The starting design is a 92-residue minibinder that lays its beta sheet against an ArsR-type helix-turn-helix protein from an unclassified Methanobrevibacter.

Target: MSNCKNNICLEQYKNLNLEELINEIPSEDNLYEMGEIIKAISDPLRLKILYLLKNGELCACHIDSALDKPQSTISHHLNILKKAKFLNWRKEGKWTHYSLADEKIIDHIEKIIKIGE

Starting binder: SPNYYLDAFIDRDGDDFEILLFLVSADGVKAHGVIINKFDGEADINVEVEGLSAEALRDFIDFAKRVAAKALPDERAVIERAIAMLQEKLNQ

The sheet covers the target helix running from Q71 to K83 and reaches the neighbouring hairpin, from W89 to T96. Binder F9, L20, F22, V24, A31 and I35 rest on the helix, while binder D11, E18, F39 and D44 meet the hairpin. All structures and outcomes here come from computed predictions, and no affinity has been measured. Each round mutates the baseline, the best design so far.

Round 1 pairs F22V with A31Q. Binder F22 lies across target S72, S75 and H76, while A31 touches H76 and hydrogen-bonds through its backbone to S72 and T73. The modelled interface deteriorates sharply, and no reliable binding mode emerges. Glutamine may crowd a close approach, or valine may cover too little helix; the pair cannot tell us which.

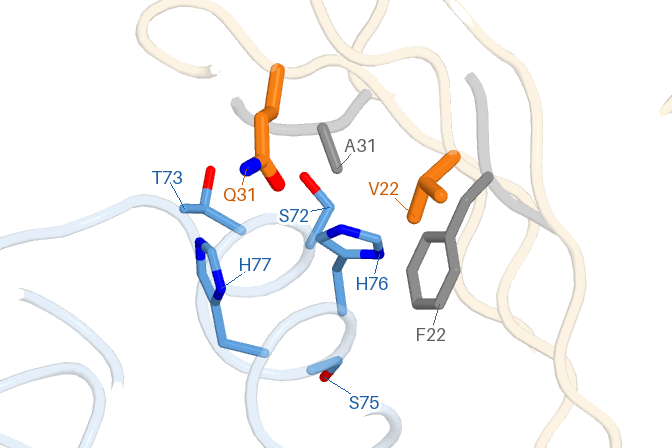
A31Q and F22V beside target S72, T73, S75 and H76, with old side chains gray, new ones orange and target residues blue. Only one of the repeated predictions is pictured each time, with dashes for its possible hydrogen bonds; the text counts only contacts that most of the models share.

Round 2 tries F39N, replacing a ring that leans on target G93. The prediction hardly moves. Asparagine keeps that contact and hydrogen-bonds to the G93 backbone, so in this arrangement a polar group seems an even trade for the ring.

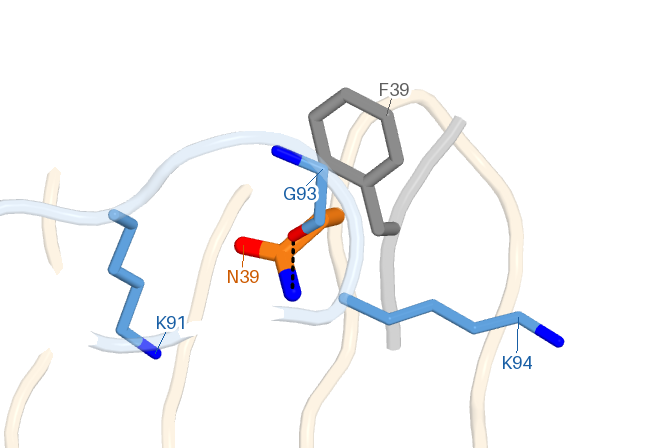
F39N near target K91, G93 and K94.

Round 3 combines L20Q, at a leucine resting on target N79, with A31S, at the alanine against target H76. The variant comes out behind in the prediction. Q20 hydrogen-bonds to N79 and S31 keeps the backbone bonds, but the packing at both positions goes, as do binder G28's bond to target H76 and D11's to target W89. Nonpolar contact may be worth more here than an added hydrogen bond, though neither mutation is isolated.

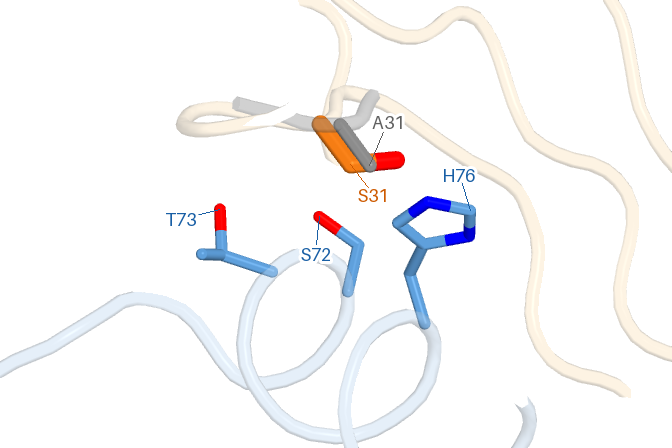
A31S with target S72, T73 and H76.

In round 4 the mutation is E48V. This binder loop glutamate packs against and hydrogen-bonds to target Q71 and S72, at the start of the helix. The modelled interface holds level. Valine merely touches S72, and binder N46 trades its hydrogen bond to target Q71 for packing, suggesting these polar links are dispensable.

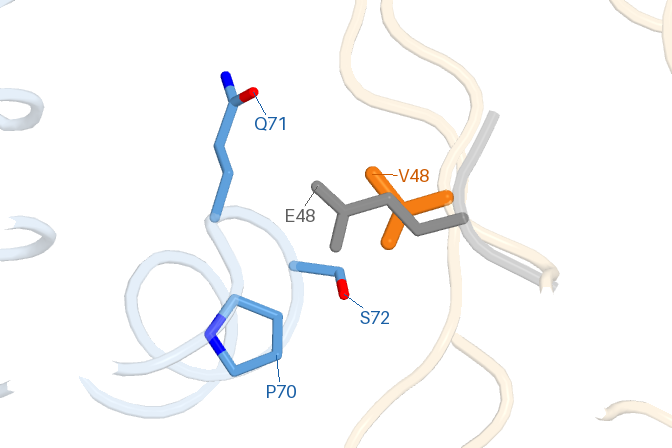
E48V next to target P70, Q71 and S72.

Round 5 takes the same glutamate, with its bonds to target Q71 and S72, and makes E48R. This comes out far behind in the prediction. Arginine touches only S72, and binder D11, F22 and G28 each lose a contact. Since valine is tolerated, the likelier problem is arginine's length or its positive charge, which is poorly suited to the partially positive start of a helix.

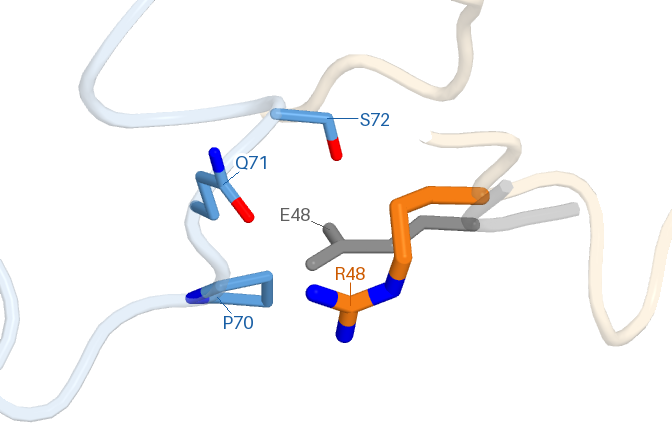
E48R next to target P70, Q71 and S72.

Round 6 brings F9D and H32K. Binder F9 sits against target N79 and K83, and H32 only grazes target S72. The modelled interface improves. D9 forms a salt bridge with K83 while K32 stays peripheral, although binder D11's hydrogen bond to target W89 and A31's to target S72 drop out. Charge pairing is the plausible source of the gain, but neither mutation is tested alone. Both enter the baseline.

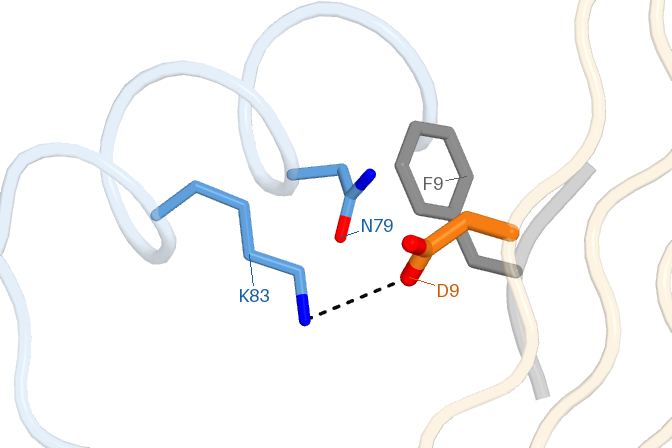
F9D facing target N79 and K83.

Round 7 tests D11E with F22L. Binder D11 now pairs with target K82 and touches W89, and F22 still spans target S72, S75 and H76. The prediction is essentially unchanged. E11 keeps only W89, and L22 gives up S75. Binder L20 picks up S75 and I35 reaches S72, so neighbours may be compensating for the smaller side chain. The baseline stays.

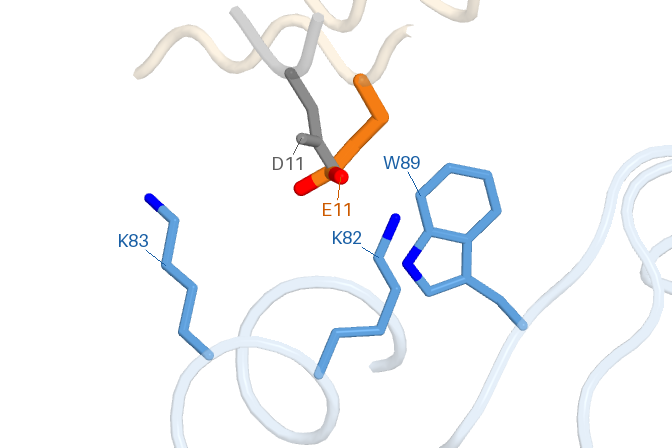
D11E among target K82, K83 and W89.

Round 8 makes D44Q, at an aspartate that by now only brushes target K94. The modelled interface neither gains nor loses appreciably. Glutamine is just as marginal, so the charge probably contributes little here.

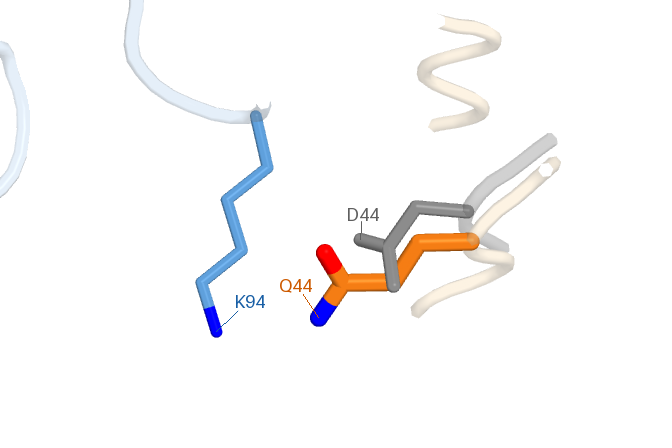
D44Q and target K94.

Round 9 introduces A31Y alone, where the alanine touches target H76 and its backbone bonds to T73. The variant falls far behind in the prediction, with no dependable placement on the target. A backbone bond requires the chains to lie close together, which probably leaves no room for a tyrosine ring.

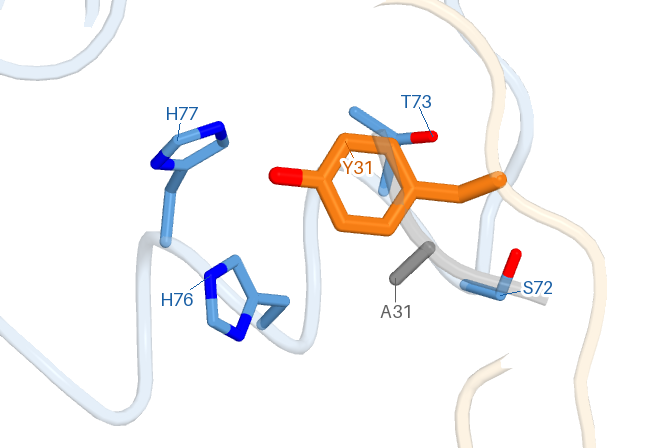
A31Y with target S72, T73, H76 and H77.

Round 10 is V24K, at a valine that also presses on target H76. Here the modelled interface deteriorates severely, and the complex cannot be placed with confidence. A long, charged lysine is presumably a poor substitute for a compact nonpolar surface against the histidine ring.

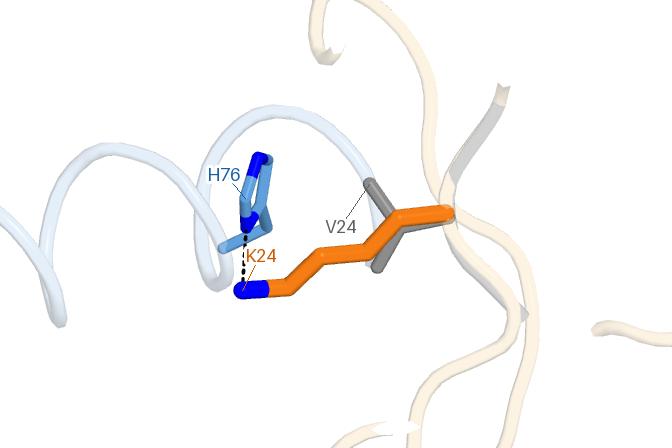
V24K beside target H76.

Round 11 joins F22I and F39Y, changing the ring over target S72, S75 and H76 and the ring on target G93. The pair comes out about even in the prediction. I22 retains only H76, with binder L20 and I35 again filling in, and Y39 reaches target K94 as well as G93. Both positions appear to have some latitude in this baseline, which is retained.

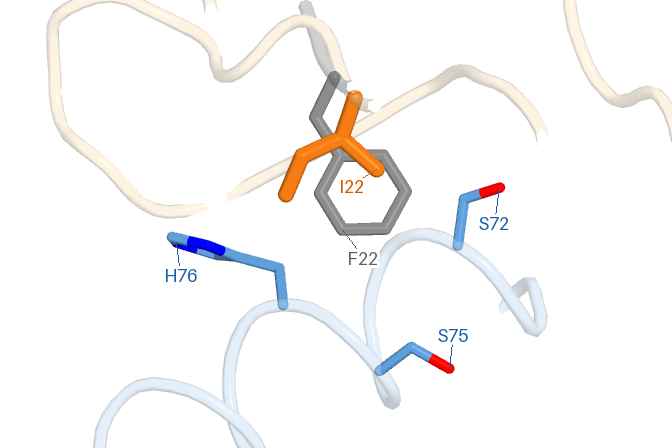
F22I over target S72, S75 and H76.

Round 12 makes E18I, removing a glutamate that currently forms a salt bridge with target K82. The modelled interface improves greatly. Isoleucine packs against target W89 and T96, and binder D9 now pairs with K82 while D11 regains its hydrogen bond to W89. Binder F39 leaves target G93 and now lies against W89, K91, K94 and T96. The likely explanation is that a branched hydrophobe suits the tryptophan surface, while nearby aspartates satisfy the lysine. E18I joins the baseline.

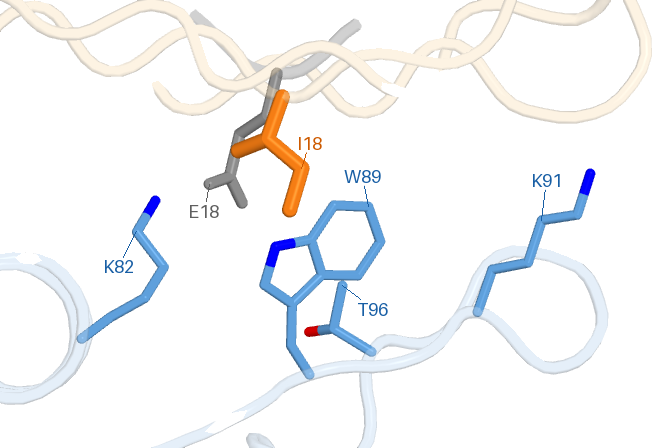
E18I among target K82, W89, K91 and T96.

Round 13 couples A31D with F39M. Binder A31 sits at target T73 and H76, and F39 has its new seat on the hairpin. The prediction puts the variant far behind and offers no trustworthy complex. Burying a charge against the helix could be responsible, as could losing the ring.

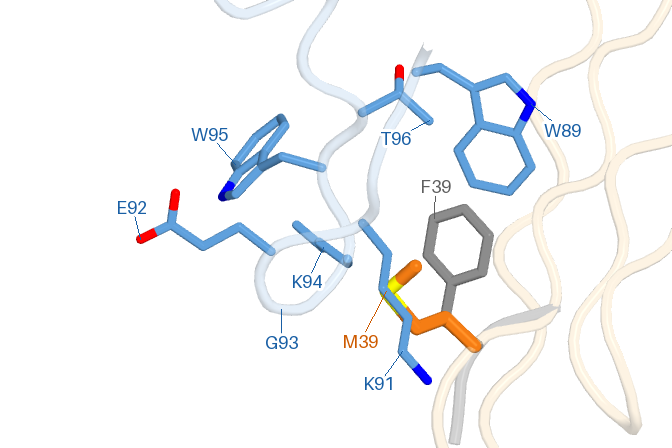
F39M laid onto the baseline's pose, with target W89, K91, K94 and T96 among the residues drawn.

Round 14 tries F39L alone, replacing the ring that contacts target W89, K91, K94 and T96. The modelled interface deteriorates markedly. Leucine reaches much the same residues, exchanging T96 for W95, and binder N37 loses its hydrogen bond to the target K94 backbone. These small shifts do not fully explain so large a drop. Perhaps the new seat needs a broad, flat ring, which the earlier G93 contact did not.

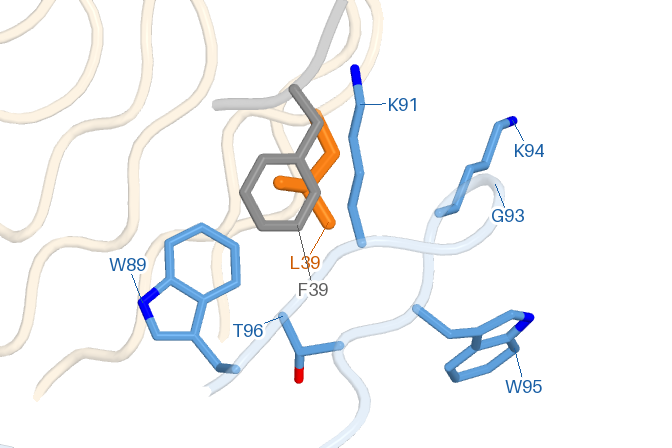
F39L against target W89, K91, K94, W95 and T96.

Round 15 puts F39D at that same contact with target W89, K91, K94 and T96. It comes out well behind in the prediction, without a credible docked arrangement. Nearby lysines do not rescue the aspartate, which fits the idea that this position now supplies packing.

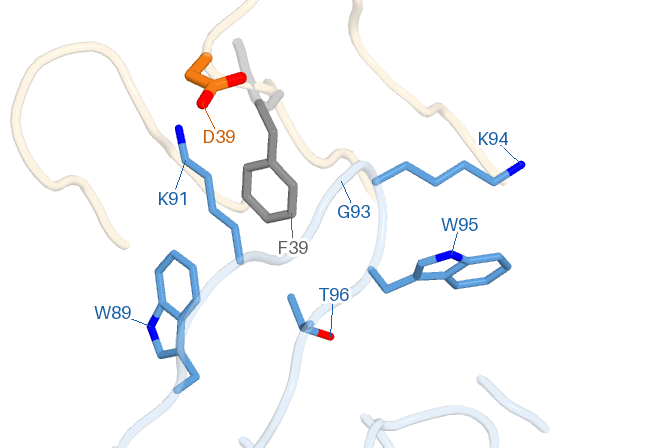
F39D laid onto the baseline's pose, near target W89, K91, K94 and T96.

Round 16 makes Y5W, at a tyrosine that scarcely reaches target H76. The modelled interface stays about where it was. Tryptophan finds no consistent contact, suggesting an edge position. Binder D9's salt bridge to target K83 and G28's bond to target H76 disappear without evident cost.

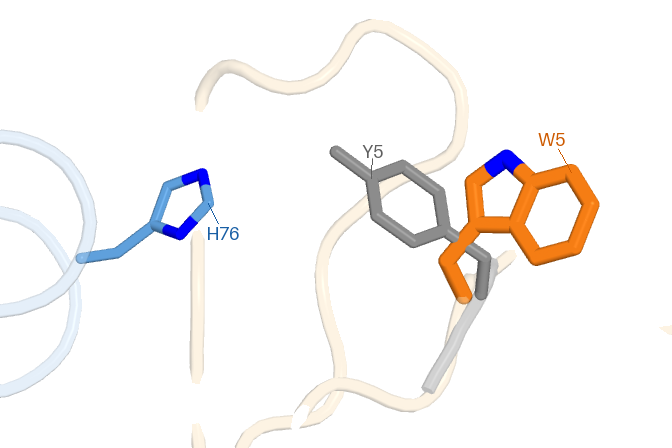
Y5W and target H76.

Round 17 combines F22L and A31T, at the ring over target S72, S75 and H76 and the alanine against target T73 and H76. The variant lands far behind in the prediction. L22 keeps only H76. T31 packs on S72, T73 and H76, but its backbone bond moves to S72, and binder G28 and V29 lose their backbone bonds to target H76 and H77. Threonine may be wedging the loop away. It is the stronger suspect because F22L is tolerated in round 7, though with a different partner and baseline.

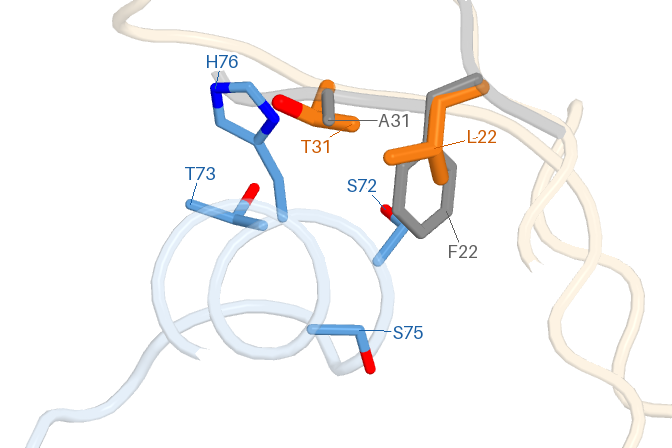
A31T and F22L along target S72, T73, S75 and H76.

The best design overall is the one from round 12, carrying F9D, H32K and E18I. It comes out far ahead of the start in the prediction, with a confidently modelled interface.

Final binder: SPNYYLDADIDRDGDDFIILLFLVSADGVKAKGVIINKFDGEADINVEVEGLSAEALRDFIDFAKRVAAKALPDERAVIERAIAMLQEKLNQ

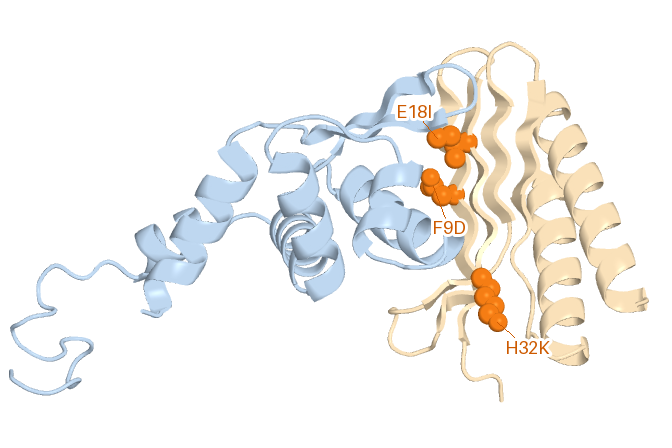
The final complex, with the target pale blue, the binder pale orange and side chains that differ from the start as orange spheres.

On this target, the predictions favor a close, nonpolar fit around H76. Keep alanine at binder 31, since every variant with anything larger falls behind, although only tyrosine is tested alone. Keep a compact hydrophobe at 24, and let the backbone of 28, 29 and 31 reach target H76, H77 and T73. Binder 22 accepts phenylalanine and, in some combinations, leucine or isoleucine, with L20 and I35 covering the helix alongside it.

At the hairpin, the predictions favor isoleucine at binder 18 against target W89 and T96 and, once that is in place, phenylalanine at 39. Acidic residues suit the surrounding lysines, with binder D9 and D11 meeting target K82, D9 also meeting K83, and D16 and D40 meeting target K91. Binder 5 and 44 look permissive, and 48 takes glutamate or valine. Avoid bulk at 31, lysine at 24, arginine at 48, and leucine or aspartate at 39 alongside I18.